# Tuning a minibinder against a DUF1798 protein

How can a small protein grip a surface that is both greasy and charged? The target, a DUF1798 family protein from Fictibacillus, presents aromatic and aliphatic side chains among acidic and basic ones. A binder has to cover the oily parts without stranding charges away from water.

Target sequence: MENRLLDLTEQLLSLNEEAYHYYMNTTKQAEHDADFYQTVKPFSDRLLPLAEEWKEQSFTFIETRAPKYLHKQQVEDAFENLQFVAVFAFQKDTKERRFTGLVRSIQYTLDIVKDRLDQENL

Starting binder, 87 residues: MKSKKYSNQILIVLFLFLQIKKSAKTKDGKLDKKKVKKKAGKFQDIIKENLDNENFDEDFKKAKEEFKKEGYSDEELEEVERFIRKQ

Computed backbone of the complex, before any changes:
């Protein structure tokens, strides 16, 4: 269970970084918004099921281990932000400052989960 | 290709609002107007442009059918549709 949570957290960190680099290297220079079926949906299909399982596993972790300074609301907020980053990464009119803020907020919460898992000697 | 611009935008907007509704549903089961405005407000111009497009109703119907195939309920889709059309 908690080994799965660590794996999910690391996969989401990687996908969040992928979204960041796609935005910075492709979306900002693109002439048109990305196609839903060719780009947005395939990325979302990779990300969102993992994010949903990560949220469920994080809730279970919080309920069973009560790790310090990690609360369900932070997990909910990160899950919501992951839903947005999966779309905003591919929209040409997404403001860079707003997008990088989403990416950093997601990374911050994911790093907290990793740190708390390490503190539980897991 | 150009006719797909509007259907592409509709798919993205519908998808985004379905995700927002999923989050609101975990709290009190309703689509939160304030959260939508804060998180998706940049899509207001996109929605307006699409609502003015003569093919909007047909494109939106097709998009709803695609999301039904993905497992979204009629009730979820109708709530999101009502919200989008109020824009």
């Amino acid at each position: 269970m908690e080994n799965r949570l660590l794996d999910l957290t690391e996969q989401l960190l990687s996908l969040n970084e992928e979204a960041y680099h796609y935005y910075m290297n492709t979306t900002k220079q693109a002439e048109h918004d990305a196609d839903f079926y060719q780009t947005v949906k395939p990325f979302s299909d990779r990300l969102l099921p993992l994010a949903e399982e990560w949220k469920e596993q994080s809730f279970t972790f919080i309920e069973t281990r009560a790790p310090k300074y990690l609360h369900k609301q932070q997990v909910e907020d990160a899950f919501e932000n992951l839903q947005f980053v999966a779309v905003f990464a591919f929209q040409k009119d997404t403001k860079e400052r707003r997008f990088t803020g989403l990416v950093r907020s997601i990374q911050y919460t994911l790093d907290i989960v990793k740190d708390r898992l390490d503190q539980e000697n897991l | 290709m150009k006719s797909k611009k509007y259907s592409n935008q509709i798919l993205i907007v519908l998808f985004l609002f379905l995700q927002i509704k999923k989050s609101a549903k975990t709290k009190d089961g309703k689509l939160d107007k304030k959260k939508v405005k804060k998180k998706a407000g940049k899509f207001q111009d996109i929605i307006k442009e699409n609502l003015d497009n003569e093919n909007f109703d047909e494109d939106f119907k097709k998009a709803k059918e695609e999301f039904k195939k993905e497992g979204y309920s009629d009730e979820e889709l109708e709530e999101v549709e009502r919200f989008i059309r109020k824009q």

Every structure and verdict here is computed, and none comes from a laboratory measurement.

The starting binder lays its first helix along target F36, Y37, S44, L48 and V87. Its second helix meets target E80 and F88, and its third reaches F36, Y37 and K41. All changes are in the binder, and each mutant is compared with the parent, the best design so far.

## S23N/T26I/K27Y/F67Y

Problem: In which direction does S23N/T26I/K27Y/F67Y move predicted binding?

Solution: Sharply downward. N23 packs against target F79 and hydrogen-bonds to Q83, both of which serine only grazes. Loop positions 26 and 27 make no lasting contact before or after. In helix 3, Y67 largely loses phenylalanine's packing on target F36. The added hydroxyl may suit that oily contact poorly, but its effect is not isolated.

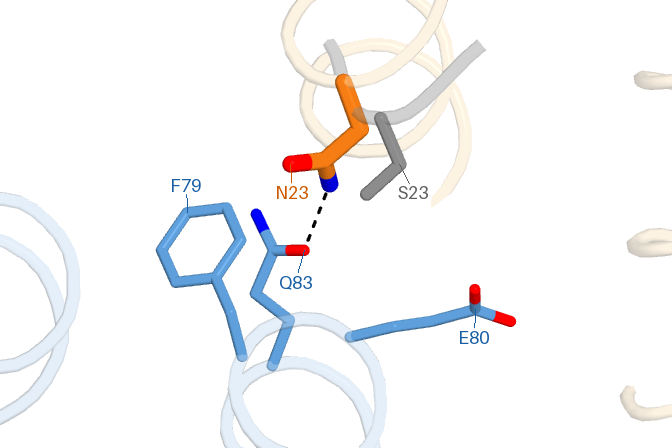
S23N beside target F79, E80 and Q83, with the old side chain gray, the new one orange and target residues blue. Each close-up shows one of several predicted models, with close polar atoms joined by dashes; the text goes by what most predictions agree on, which may be fewer bonds.

## K38R/K42Q

Problem: Is the K38R/K42Q mutant predicted to bind less well than the parent?

Solution: No, it is predicted to bind about as well. In helix 2, R38 just reaches target E80, while Q42 brushes target F88 and R98, as lysine does, and also F84. Such glancing contacts plausibly count for little, and the parent stays.

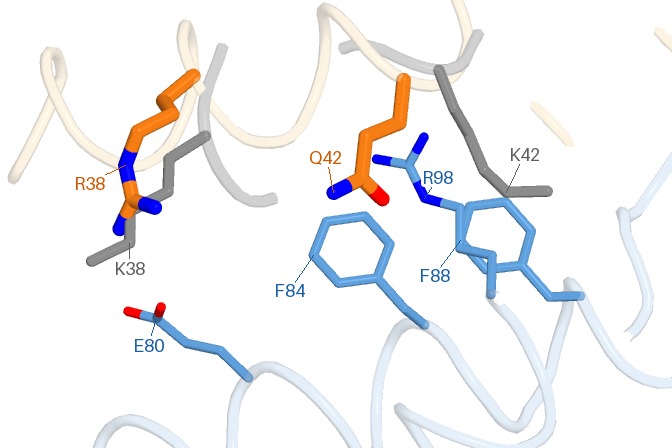
K42Q and K38R near target E80, F84, F88 and R98, with the old binder overlaid on the new pose.

## N8H/F43S

Problem: Would you expect N8H/F43S to help the binder engage the target?

Solution: No, it should hinder engagement severely, and the model cannot place the mutant reliably. In the parent, N8 in helix 1 hydrogen-bonds to the backbone of target A34 and F36, and F43 in helix 2 packs against target F88. Histidine may not reproduce the amide's geometry, and serine offers no ring. Either could be responsible.

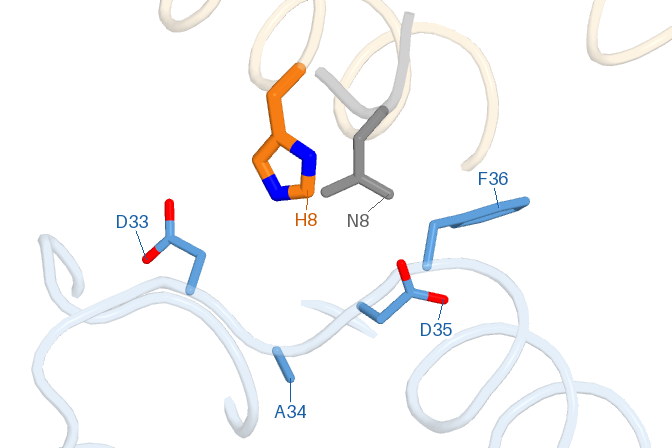
N8H beside target D33, A34, D35 and F36.

## F15V/K39W

Problem: If we introduce F15V/K39W, should the binder improve?

Solution: No, expect a steep decline, with no dependable bound structure. The parent's F15 spans target F36, S44 and L48, a reach that valine probably lacks. Tryptophan also adds considerable bulk where binder K39 rests against target E80.

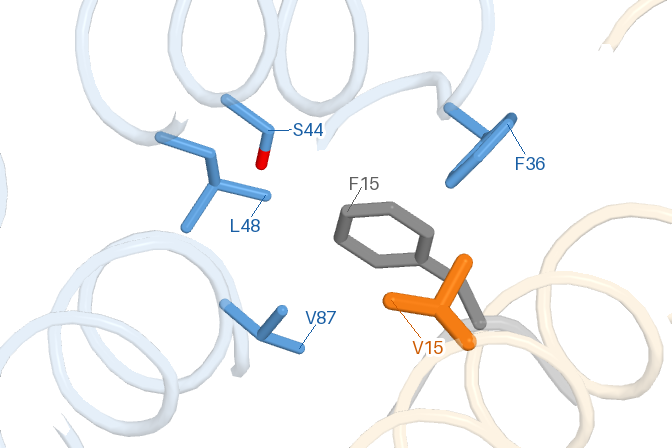
F15V among target F36, S44, L48 and V87.

## L11F/I12V/K42V/E70Y

Problem: Would L11F/I12V/K42V/E70Y make predicted binding weaker or stronger?

Solution: Much weaker, the model predicts, and the binder's placement becomes uncertain. Binder L11 and I12, which both pack on target F36, are resized together. E70Y removes the charge that pairs with target K41, while K42V replaces a residue with only faint contacts. The blame cannot be apportioned.

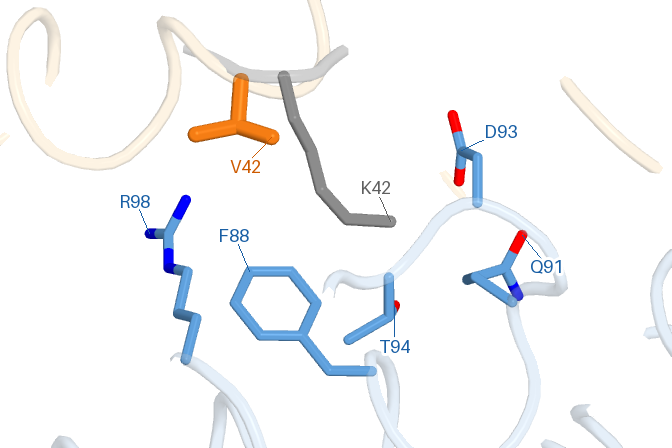
K42V near target F88, Q91, D93 and R98, with the mutant overlaid on the parent's pose.

## K22R/F43G

Problem: Is K22R/F43G likely to strengthen predicted binding?

Solution: No, it probably weakens it. Binder position 22 has no persistent contact as either residue. Glycine at 43 gives up the packing on target F88 and tends to destabilize helices, making it the likelier cause.

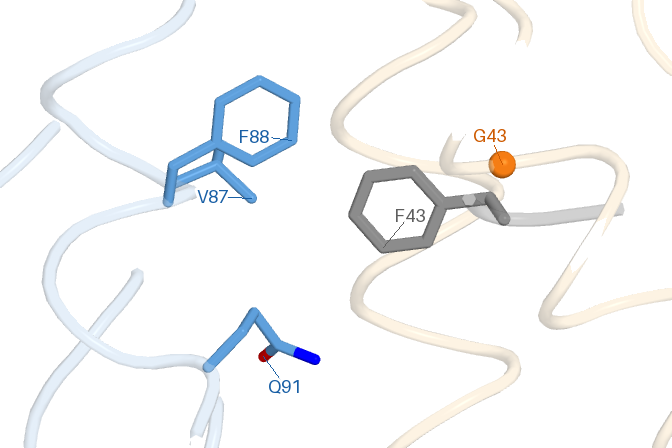
F43G beside target V87, F88 and Q91.

## L11I/F43D

Problem: Which way does L11I/F43D shift predicted binding?

Solution: Downward. I11 still packs on target F36 and Y37. D43 trades packing against target F88 for a salt bridge with R98, and the binder shifts position. The new charge pair apparently does not repay the lost ring, although the isoleucine may also contribute.

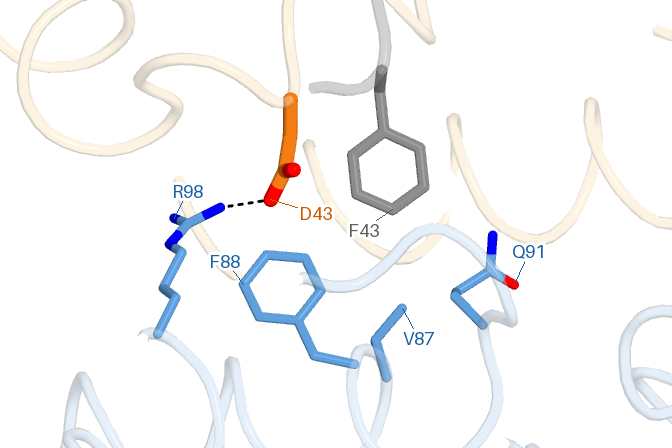
F43D near target V87, F88, Q91 and R98.

## F15E/Q19I

Problem: Is F15E/Q19I expected to leave the binder less able to bind?

Solution: Yes, far less by prediction, and no trustworthy complex emerges. Both original helix 1 residues pack against target L48. Glutamate puts a charge where a ring lies between target F36 and L48, and removing that charge from water is probably costly. The part played by Q19I is unknown.

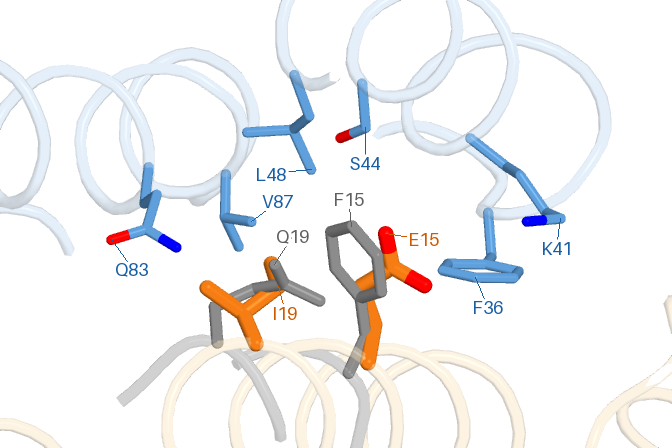
F15E and Q19I among target F36, S44, L48 and Q83.

## I12F/T26V

Problem: Should I12F/T26V help engagement?

Solution: No, it should hurt greatly, and the model finds no convincing placement. Binder T26 sits in a loop without a regular partner, whereas I12 fits against target F36 and V87. A phenyl ring may be too large for that space.

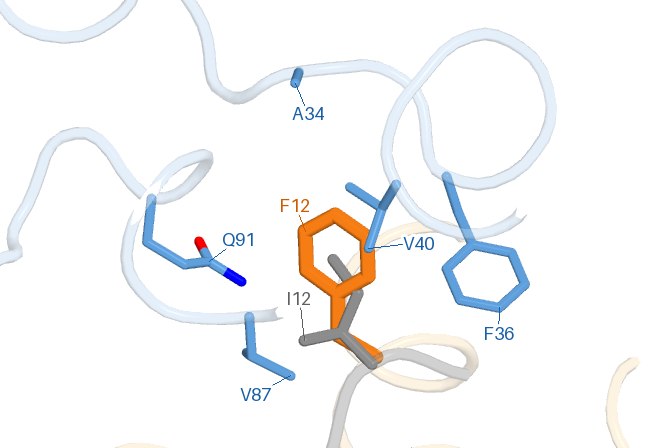
I12F among target A34, F36, V40 and V87.

## Q9R/L11R/K38R/K69A

Problem: If we introduce Q9R/L11R/K38R/K69A, should we expect improvement?

Solution: Yes, improvement is expected, and this mutant becomes the parent. R9 forms salt bridges with target D33 and D93, where glutamine has no stable contact. R11 keeps the packing on target F36 and Y37, presumably using its long, partly hydrocarbon side chain. R38 pairs with target E80, and position 69 stays out of contact.

Matching the target's acids is a plausible explanation, but no single change can claim the gain. K38R also appears in the earlier neutral mutant, where it forms no salt bridge.

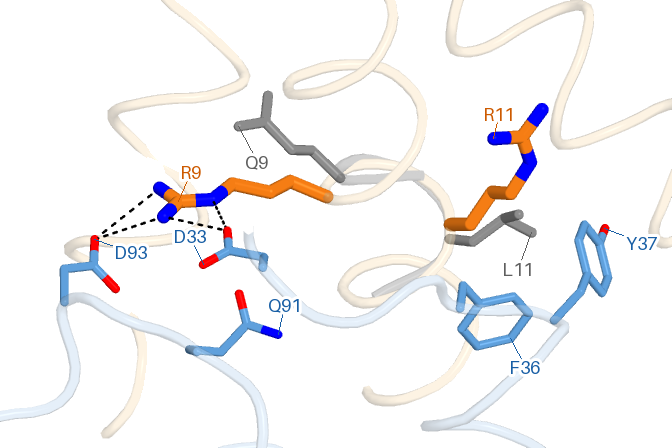
L11R and Q9R near target D33, F36, Y37 and D93.

## F15M/I46V

Problem: Is predicted binding weaker or stronger for the F15M/I46V mutant than for the new parent?

Solution: It is predicted to be weaker. M15 retains target F36 and S44 but loses L48. In helix 2, V46 settles against target F88, while binder F43 loses that contact and K42 loses a backbone hydrogen bond with target R98. Methionine may fill the ring's space incompletely, though the helix 2 losses could matter too.

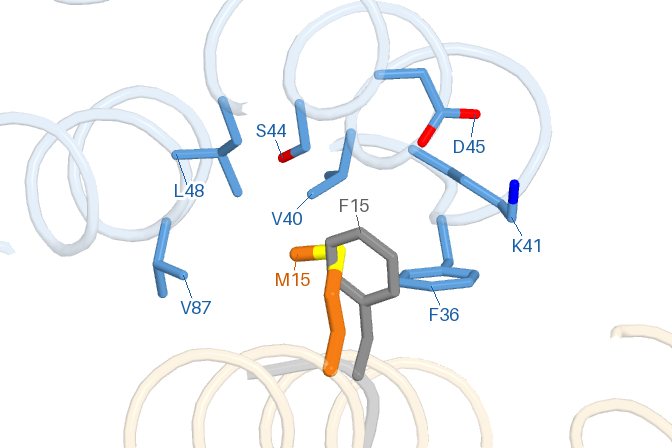
F15M among target F36, V40, S44 and L48.

## E66K/F67H

Problem: Is E66K/F67H likely to strengthen predicted binding?

Solution: No, it probably weakens it considerably. Both helix 3 positions keep their packing, K66 on target Y37 and H67 on target F36. Lysine, however, loses glutamate's hydrogen bond to Y37, and histidine is more polar than phenylalanine. This suggests that the chemistry of a contact matters as well as its presence.

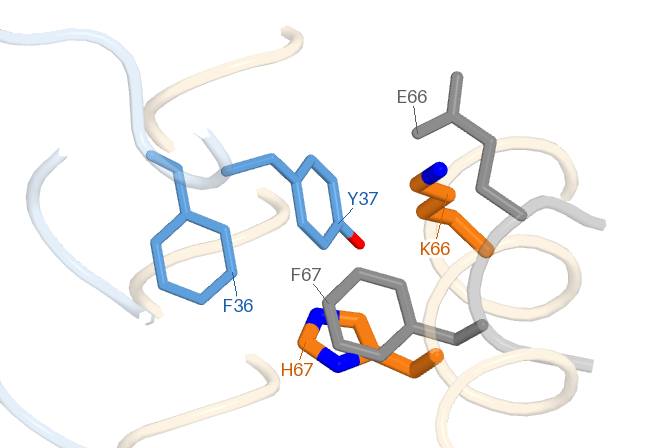
F67H and E66K beside target F36 and Y37.

## K39L/K42Q

Problem: In which direction does K39L/K42Q take predicted binding?

Solution: Upward, and both changes are carried forward. L39 keeps the packing on target E80 and F84 but drops lysine's hydrogen bond to Q83. Q42 gives up a salt bridge with E80, retains the F84 packing and the backbone hydrogen bond with target R98, and adds another hydrogen bond to R98. Binder K22 now pairs with target E52.

Leucine plausibly suits the target's aromatic ring, and a neutral amide avoids placing like charges together at R98. K42Q also belongs to the earlier neutral mutant, so context or its partner change may matter.

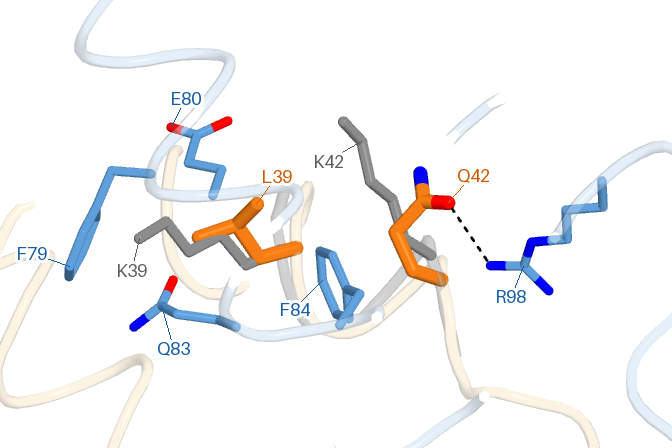
K42Q and K39L near target E80, Q83, F84 and R98.

## F15Y/Q19F/K22R/L39N

Problem: Is F15Y/Q19F/K22R/L39N predicted to bind less well than the updated parent?

Solution: Yes, much less well in the model. Y15 gains a hydrogen bond to target D45 but loses L48. F19 spreads over target L48, E52, F79 and Q83, while the hydrogen bonds from binder positions 19 and 23 to Q83 disappear. R22 preserves the E52 salt bridge, and N39 keeps target F84 but loses E80. The broader packing at 19 seems not to offset these losses.

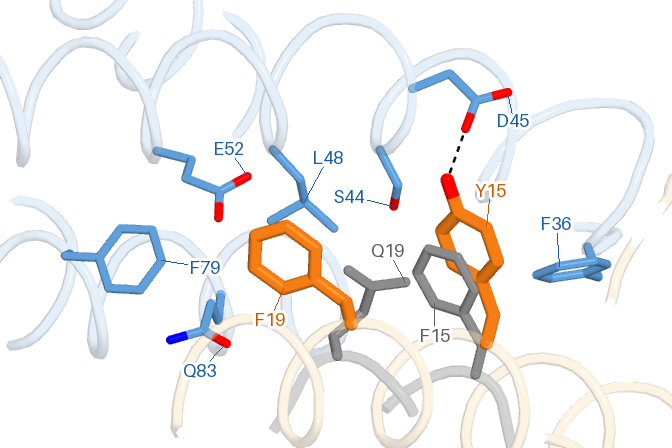
F15Y and Q19F among target F36, D45, L48, F79 and Q83.

## L16M/F43R

Problem: Would you expect L16M/F43R to help the binder engage?

Solution: No, it should be a major hindrance. M16 in helix 1 packs on target V87, which leucine only skims. R43 still lies against target F84 and F88 but brings a positive charge close to R98. Repulsion is a reasonable suspect, though the methionine is not cleared.

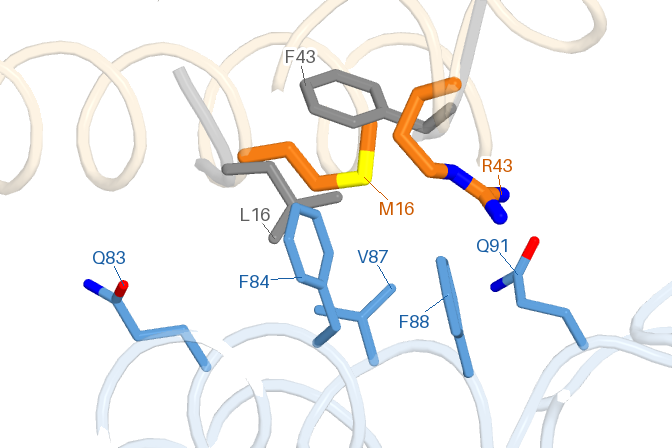
F43R and L16M near target Q83, F84, V87 and F88.

## L16M/I20K

Problem: If we introduce L16M/I20K, should the binder improve?

Solution: No, expect a large decline. M16 packs on target Q83, F84 and V87. K20 exchanges isoleucine's packing on F84 for a salt bridge with target E80 and a hydrogen bond to Q83. Meanwhile binder K22 loses target E52, and L39 loses E80. Lysine may be costly beside the ring, but both mutants containing L16M fare badly, so methionine may share the blame.

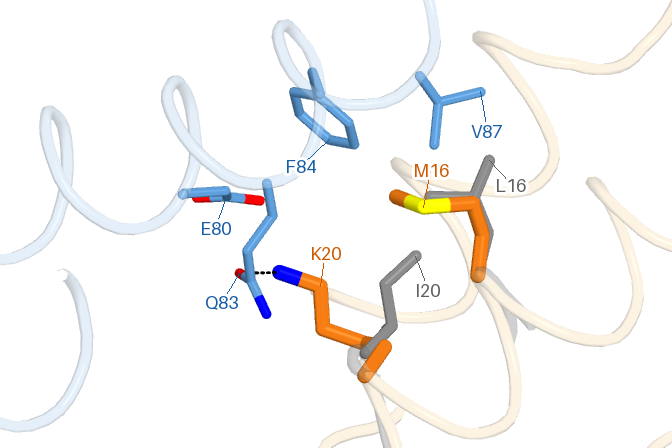
L16M and I20K near target E80, Q83, F84 and V87.

## The final design

The best design carries Q9R/L11R/K38R/K39L/K42Q/K69A. It is predicted to bind far better than the starting binder, with a confidently modelled interface.

Final sequence: MKSKKYSNRIRIVLFLFLQIKKSAKTKDGKLDKKKVKRLAGQFQDIIKENLDNENFDEDFKKAKEEFKAEGYSDEELEEVERFIRKQ

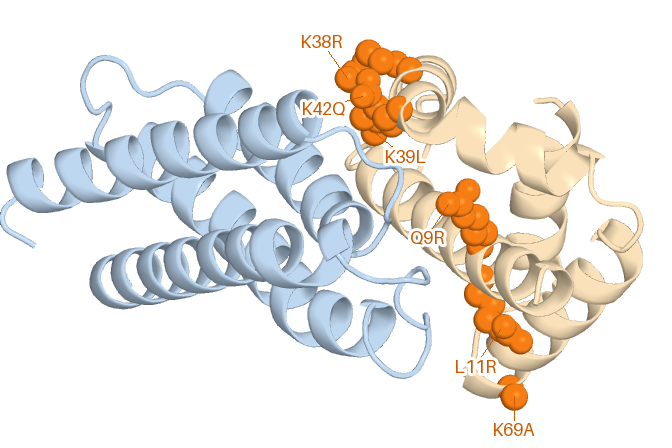
The whole final complex, with the target pale blue, the binder pale orange and side chains that differ from the start as orange spheres.

## What this target wants

The predictions favor nonpolar cover for the target's rings. Binder I12, F15 and F67 gather around target F36, with F15 also reaching L48. Binder I20, L39 and F43 cover target F84, and F43 extends to F88. Position 11 accepts arginine against target F36 and Y37.

Around this core, they favor matched polar partners. Binder R9 meets target D33 and D93, K22 meets E52, K35 meets E76, and R38 meets E80. Binder N8 hydrogen-bonds to the target backbone, Q19 and S23 to Q83, Q42 to R98, and E66 to Y37.

They argue against replacing the phenylalanines at binder positions 15, 43 and 67, resizing I12, trading ring packing for a salt bridge, or putting a positive charge at 43 beside target R98. Since every mutant combines changes, these preferences are inferences, strongest at 15 and 43, where several different replacements all accompany weaker predicted binding.